# Shaping a minibinder against a transposase

The target is a transposase, or possibly one domain of it, and the binder is a 94-residue minibinder.

Target sequence: MAAVLNRLRRAQGQLAGVINMIEQGRDCKDVVTQLAAVSRALDRAGFKIVATGLRECLTGEAAEGQEPMSEAELEKLFLALA

Starting binder: SKEKEYRKELIQILKEFLSEYGDDISDPRIDLLRLVWKAGIRNKVSADIVRKAFEALQNMTPEEAKALVDKYDANPGGDDDEAVRALFDFLLNQ

In silico complex, binder last:
């Protein structure tokens, strides 16, 4: 999970950059291109979070104080990220 | 429905192959698996072809997988259907 947090923090910085580009009046093509990169970074992080949940479901092991996601919940989340 | 069955089949293939990668969620083969699966769903690629692509990526080193991820995911237009189909062609011809 530390690797996911690091990727999310990087995406957060990239999003701040997009906001700054808009405030500076940068060309729309450049803004959307960078925003698309942020979107892909978030999708990668989300996919890894759900993959961790799948692993916990298959092993029956979850973080303390948490219940493993059901198989139906995992399927719904994978489709949402597709 | 056929659409529901297709989605369930693709999810089952994904679950099967993700279980092979242990606890290392930073493994670049997981990133490549994401690219292949997402492209398969979006383009309604047959489950057989998706499975074969997953089998091919399992035989890659993490370094080889990272190179492909960097090639296809870092492009600002990164989910371009043409680029994704080139990825499938590459994997299936290895």
């Amino acid at each position: 999970m530390a690797a996911v947090l690091n990727r999310l923090r990087r995406a957060q910085g990239q999003l701040a950059g997009v906001i700054n580009m808009i405030e500076q009046g940068r060309d729309c093509k450049d803004v959307v291109t960078q925003l698309a990169a942020v979107s892909r970074a978030l999708d990668r992080a989300g996919f890894k979070i759900v993959a961790t949940g799948l692993r916990e479901c298959l092993t029956g092991e979850a973080a303390e104080g948490q219940e493993p996601m059901s198989e139906a919940e995992l399927e719904k989340l994978f489709l949402a990220l597709a | 429905s056929k659409e529901k069955e297709y989605r369930k089949e693709l999810i089952q293939i994904l679950k099967e192959f993700l279980s092979e990668y242990g606890d290392d969620i930073s493994d670049p083969r997981i990133d490549l698996l994401r690219l292949v699966w997402k492209a398969g769903i979006r383009n309604k690629v047959s489950a057989d072809i998706v499975r074969k692509a997953f089998e091919a990526l399992q035989n890659m080193t993490p370094e080889e997988a990272k190179a492909l991820v960097d090639k296809y995911d870092a492009n600002p237009g990164g989910d371009d259907d043409e680029a994704v189909r080139a990825l499938f062609d590459f994997l299936l011809n290895q």

The site is mostly helical. It includes the target's nonpolar Phe47, Leu54, Phe78 and Leu79, basic Arg7, Arg40, Arg44 and Lys48, and acidic Asp43, Glu71 and Glu75.

All structures and binding effects here are computed, not measured. Each trial makes swaps in the parent, the best design so far. Residues belong to the binder unless labelled as the target's.

## 1. What does Q12M + K15L + I30L + D31W do?

Result: Predicted affinity falls, and no reliable pose emerges. In the parent, Lys15 forms a salt bridge with target Glu71, and Asp31 with target Arg7 and Lys48. Neither replacement can pair charges, and bulky Trp31 may fit poorly, but no swap is tested alone.

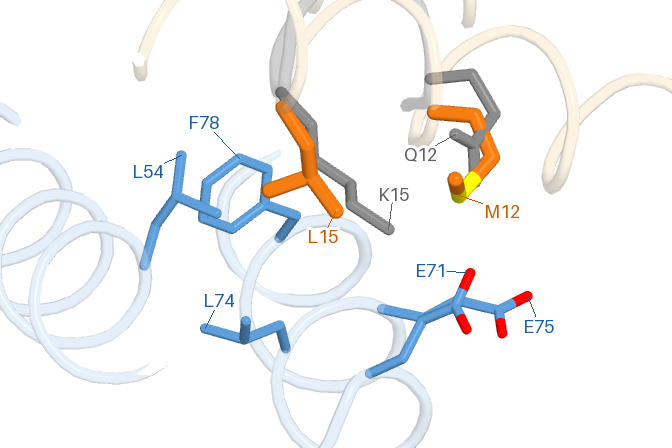
K15L and Q12M near target Leu54, Glu71 and Glu75, with old side chains gray, new ones orange and target residues blue. Each close-up shows one of several predicted models, with close polar atoms joined by dashes; the text goes by what most predictions agree on, which may be fewer bonds.

## 2. How does L14K + K38E fare?

Result: Predicted affinity decreases, again with an uncertain pose. Leu14 lies against target Phe47 and Phe78, while Lys38 pairs with target Asp43. The swaps plausibly put a charge in an oily patch and turn an attraction into a repulsion.

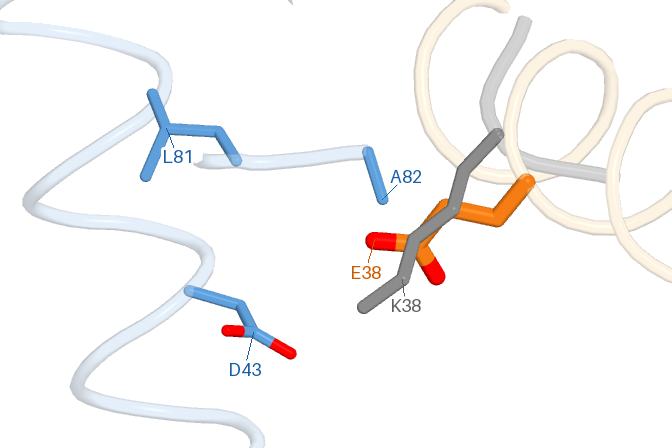
K38E beside target Asp43, Leu81 and Ala82.

## 3. What comes of Y21H + D27E + R34Q?

Result: Predicted affinity rises sharply, and this becomes the parent. Asp27 has no lasting contact, whereas the longer Glu27 forms salt bridges with target Arg7 and Lys48. Gln34 keeps the packing on target Arg44 and Phe47 and hydrogen-bonds to that arginine, probably relieving repulsion between like charges. His21 makes no stable contact. The three swaps share the credit.

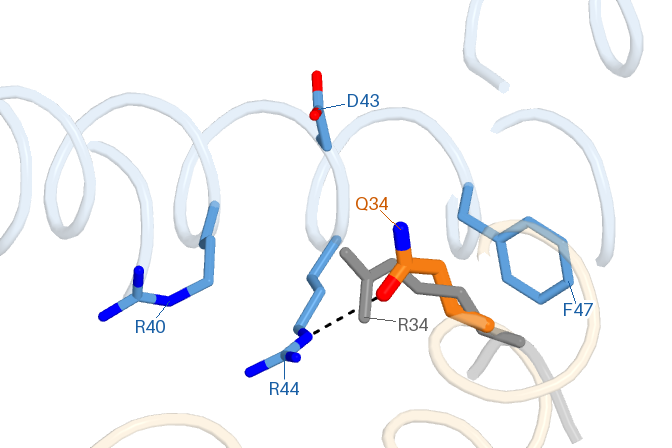
R34Q among target Asp43, Arg44 and Phe47.

## 4. What happens with I30M + K38L + D73N?

Result: Predicted affinity falls. Leu38 gives up the salt bridge to target Asp43. Asn73 hydrogen-bonds to target Arg40 but loses the aspartate's salt bridges to target Arg40 and Arg44, while Met30 only grazes target Phe47. The lost charge pairs are a likely cost.

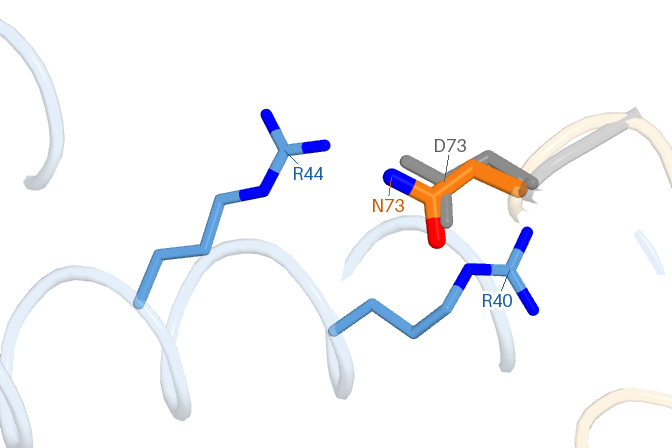
D73N beside target Arg40 and Arg44.

## 5. Where does K15S + D73E lead?

Result: There is a large decrease in predicted affinity, and the pose is doubtful. Serine is probably too short to replace Lys15, which reaches target Leu54, Glu71 and Glu75. Glu73 keeps its charge but may sit differently against target Arg40 and Arg44.

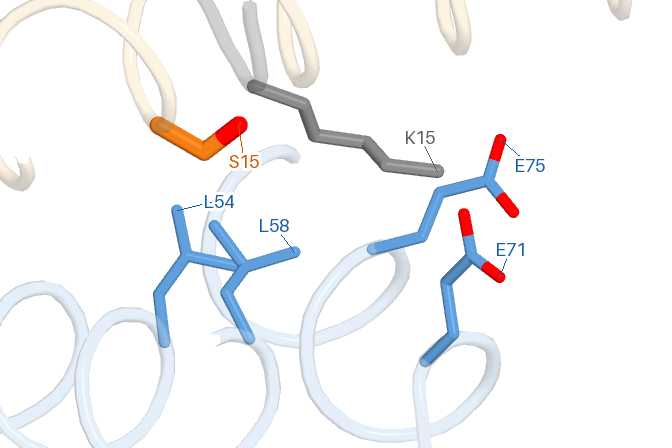
K15S near target Leu54, Glu71 and Glu75.

## 6. What is the effect of Q34D + W37F?

Result: Predicted affinity decreases. Asp34 gains a salt bridge to target Arg44 but no longer packs against it. Trp37 rests on target Phe47 and Phe78, which the smaller Phe37 only brushes, and Lys38 loses its bridge to target Asp43. The new charge pair apparently cannot cover these losses.

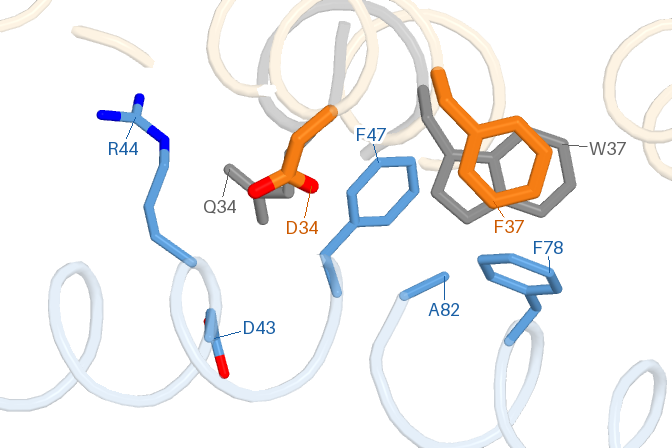
Q34D and W37F near target Arg44, Phe47 and Phe78.

## 7. What does W37F + P76L bring?

Result: Predicted affinity falls. Phe37 meets target Phe78 and Ala82 but leaves target Phe47, and both Gln34 and Lys38 lose polar contacts. The smaller ring may unsettle its neighbours on helix 2. Leu76, in a loop, has no lasting target contact.

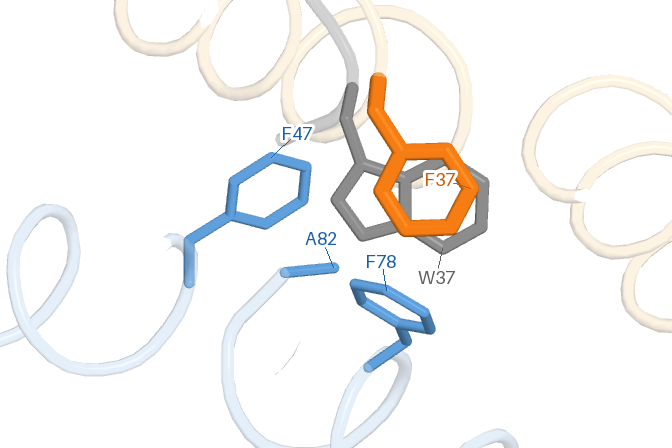
W37F beside target Phe47, Phe78 and Ala82.

## 8. How does L14R + L18D + E27W + L35I turn out?

Result: Predicted affinity falls steeply. Arg14 still touches target Phe47 and Phe78 but brings a charge between them, and Asp18 loses the leucine's contacts with target Leu54 and Phe78. Trp27 trades two salt bridges for packing, and Ile35 settles against target Arg44. Charges in the nonpolar patch are a likely cause.

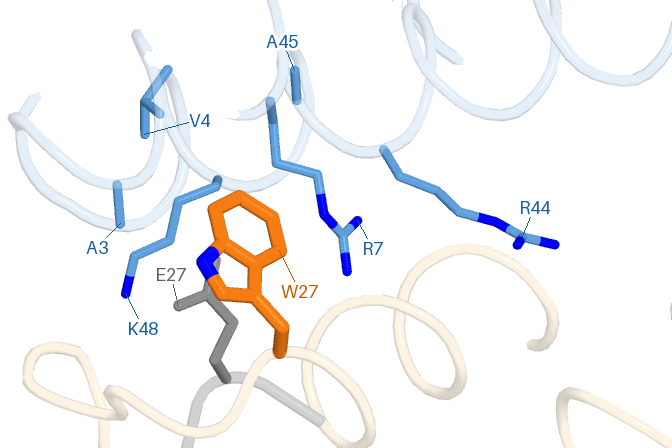
E27W near target Ala3, Val4, Arg7 and Lys48.

## 9. What follows from S19M + V69E?

Result: Predicted affinity decreases. Both old side chains barely reach the target, whereas Met19 lies against target Leu58 and Glu69 pairs with target Arg44. However, Gln34 loses its hydrogen bond to that arginine and Leu18 leaves target Leu54, so the new contacts may simply displace established ones.

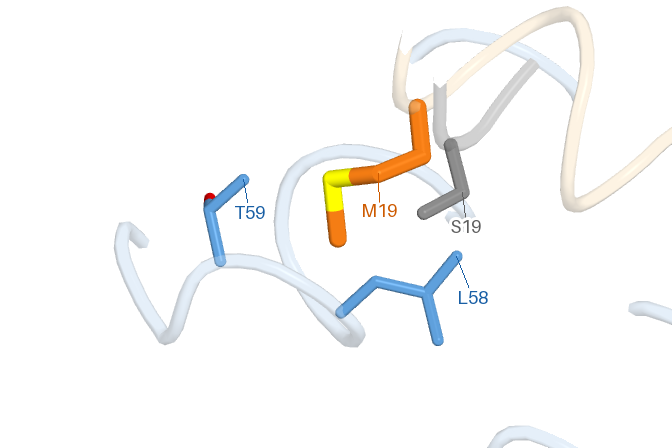
S19M beside target Leu58 and Thr59.

## 10. What does I11A + Q34R change?

Result: A large fall in predicted affinity follows. Arg34 replaces a hydrogen bond to target Arg44 with a nearby like charge, which probably repels. Ala11 also loses the isoleucine's contact with target Leu79, and Glu27 its bridge to target Lys48.

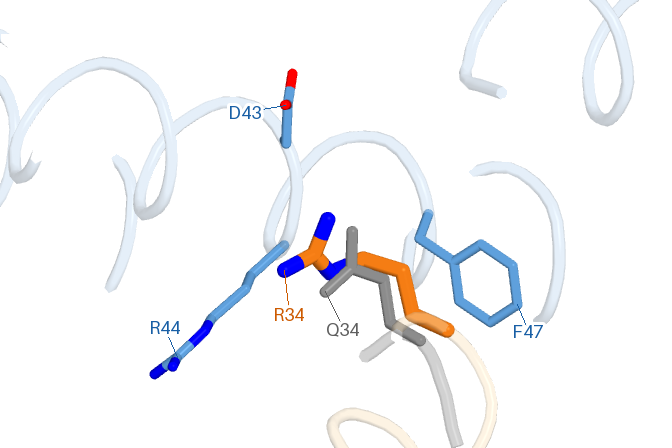
Q34R beside target Asp43, Arg44 and Phe47.

## 11. How does S19N + L35V + V69F perform?

Result: Predicted affinity falls. Asn19 and Phe69 turn glancing contacts into packing on target Leu58 and Arg44 respectively, while Val35 loses touch. As with Glu69, the hydrogen bond from Gln34 disappears, suggesting that a larger residue at 69 disturbs the arrangement around target Arg44.

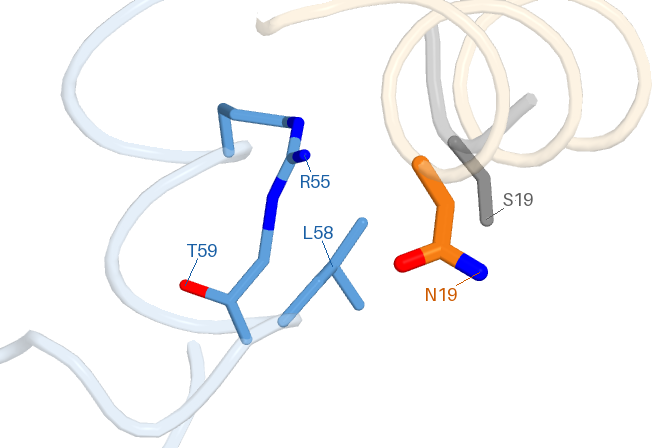
S19N near target Arg55, Leu58 and Thr59.

## 12. What happens with R7Q + I30M?

Result: Predicted affinity increases, making this the parent. The binder's Gln7 touches target Leu79 as its arginine did, and Met30 covers target Phe47 as isoleucine did. These unchanged contacts do not explain the gain, but it suggests that Met30 was not the main problem in trial 4.

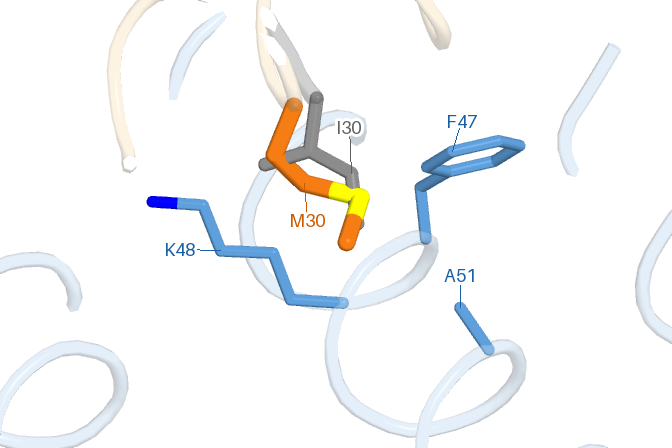
I30M near target Phe47, Lys48 and Ala51.

## 13. What comes of W37F + M60L?

Result: Predicted affinity decreases. Here Trp37 packs against target Phe47 and Phe78 and hydrogen-bonds to the latter's backbone. Phenylalanine has no ring NH to donate, and it also leaves target Phe47. Position 60 has no stable target contact either way, so suspicion rests on Phe37.

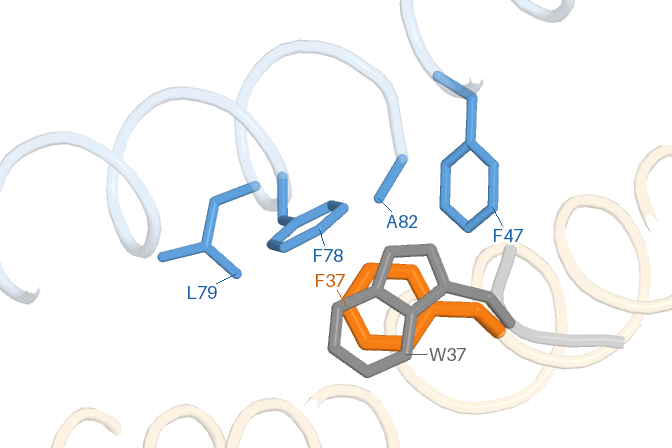
W37F among target Phe47, Phe78 and Ala82.

## 14. Where does K8R + K15M + Q34L + A86R lead?

Result: Predicted affinity rises, and all four swaps carry forward. Met15 gives up salt bridges to target Glu71 and Glu75 but still packs against both and adds target Phe78. Leu34 exchanges its hydrogen bond for packing across target Asp43, Arg44 and Phe47. Arg8 only brushes target Glu75, and Arg86 makes no lasting contact. Nonpolar packing may well compensate for the lost polar bonds, though no swap is isolated.

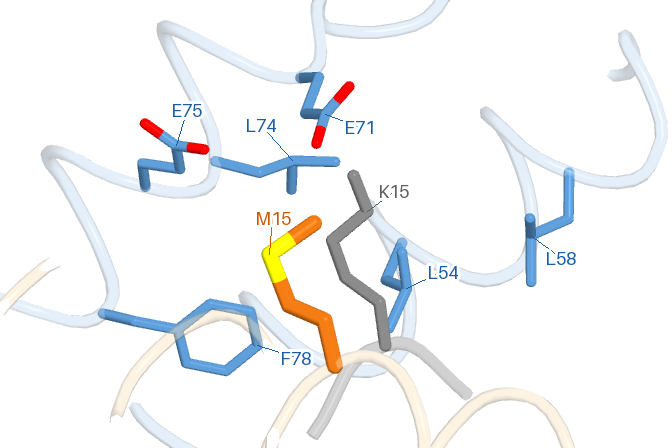
K15M among target Leu54, Glu71, Glu75 and Phe78.

## 15. What is the effect of K38R + R51A?

Result: Predicted affinity increases, giving a new parent. Arg38 keeps the lysine's salt bridge to target Asp43, now packs against it too, and adds a hydrogen bond to the backbone of target Leu81. Arginine's broad, forked tip suits this double role. Position 51 makes no steady target contact, so Arg38 is the likelier contributor.

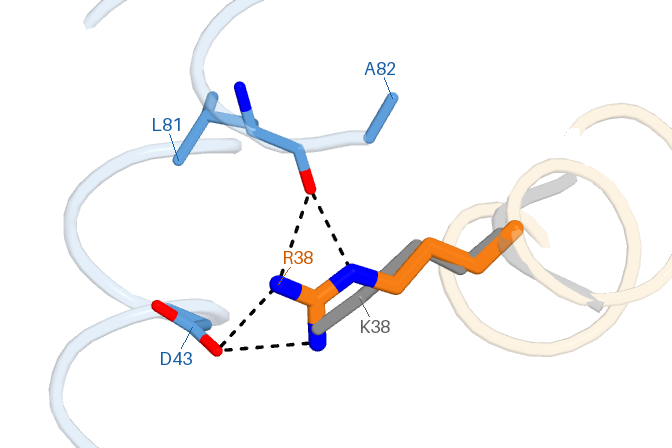
K38R beside target Asp43, Leu81 and Ala82.

## 16. How does E5R + L34Q + W37F fare?

Result: Predicted affinity falls. Gln34 regains its hydrogen bond to target Arg44, but Phe37 loses target Phe78, and Arg38 lets go of target Asp43 and Leu81. Arg5 has no stable contact. Every design with Phe37 scores below its parent, though always alongside other swaps.

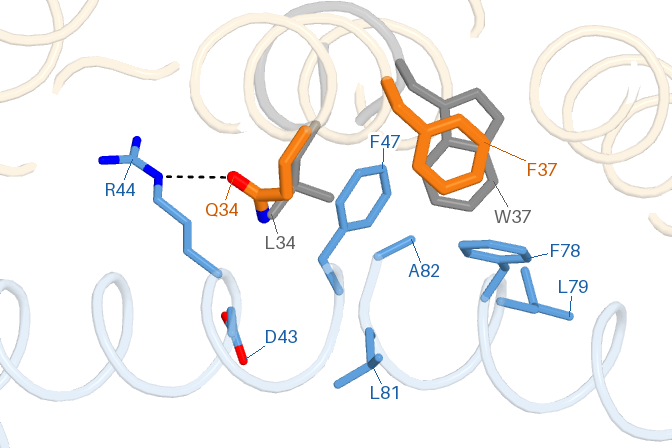
L34Q and W37F near target Arg44, Phe47, Phe78 and Ala82.

## 17. What does I11A + I41V + G77E do?

Result: Predicted affinity is essentially unchanged, and the parent stays. Ala11 keeps target Leu79 but loses target Glu75, which Arg8 now pairs with, perhaps in compensation. Val41 still touches target Ala82, and Glu77 makes no lasting contact. Tolerance of Ala11 here points toward Arg34 as the larger problem in trial 10.

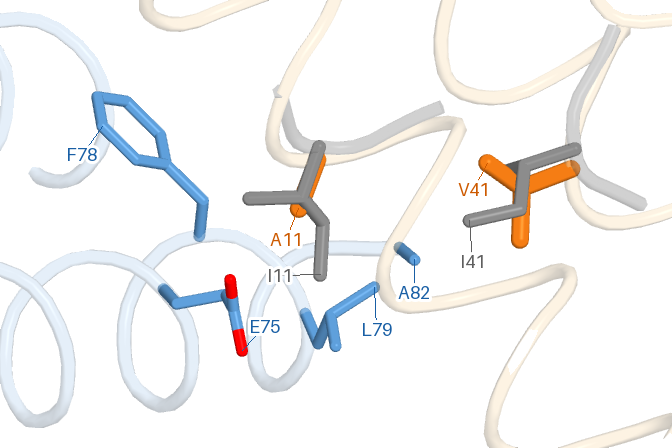
I11A and I41V near target Glu75, Leu79 and Ala82.

## The best design

The design from trial 15 is the best overall, with a confidently modelled interface and much higher predicted affinity than the start. It carries R7Q + K8R + K15M + Y21H + D27E + I30M + R34L + K38R + R51A + A86R.

Final binder: SKEKEYQRELIQILMEFLSEHGDDISEPRMDLLLLVWRAGIRNKVSADIVAKAFEALQNMTPEEAKALVDKYDANPGGDDDEAVRRLFDFLLNQ

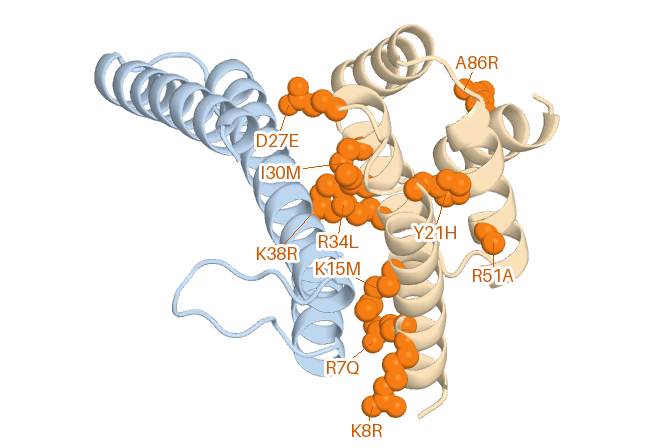
The final complex, with the target pale blue, the binder pale orange and side chains that differ from the start as orange spheres.

## What does this target want from a binder?

The predictions favor a nonpolar centre on helices 1 and 2: Leu14, Met15, Leu18, Met30, Leu34 and Trp37 covering target Phe47, Leu54 and Phe78. Position 15 seems to need a long, flexible side chain, 34 an uncharged one, and 37 the full tryptophan ring.

Around that centre they favor matched charges: Glu27 and Asp31 toward target Arg7, Asp73 toward target Arg40 and Arg44, and Arg38 toward target Asp43 and the backbone of target Leu81.

They disfavor charges at 14 and 18, arginine at 34, phenylalanine at 37, loss of the positive charge at 38, and larger side chains at 19 and 69. Since every trial combines swaps, these preferences for individual positions remain inferences.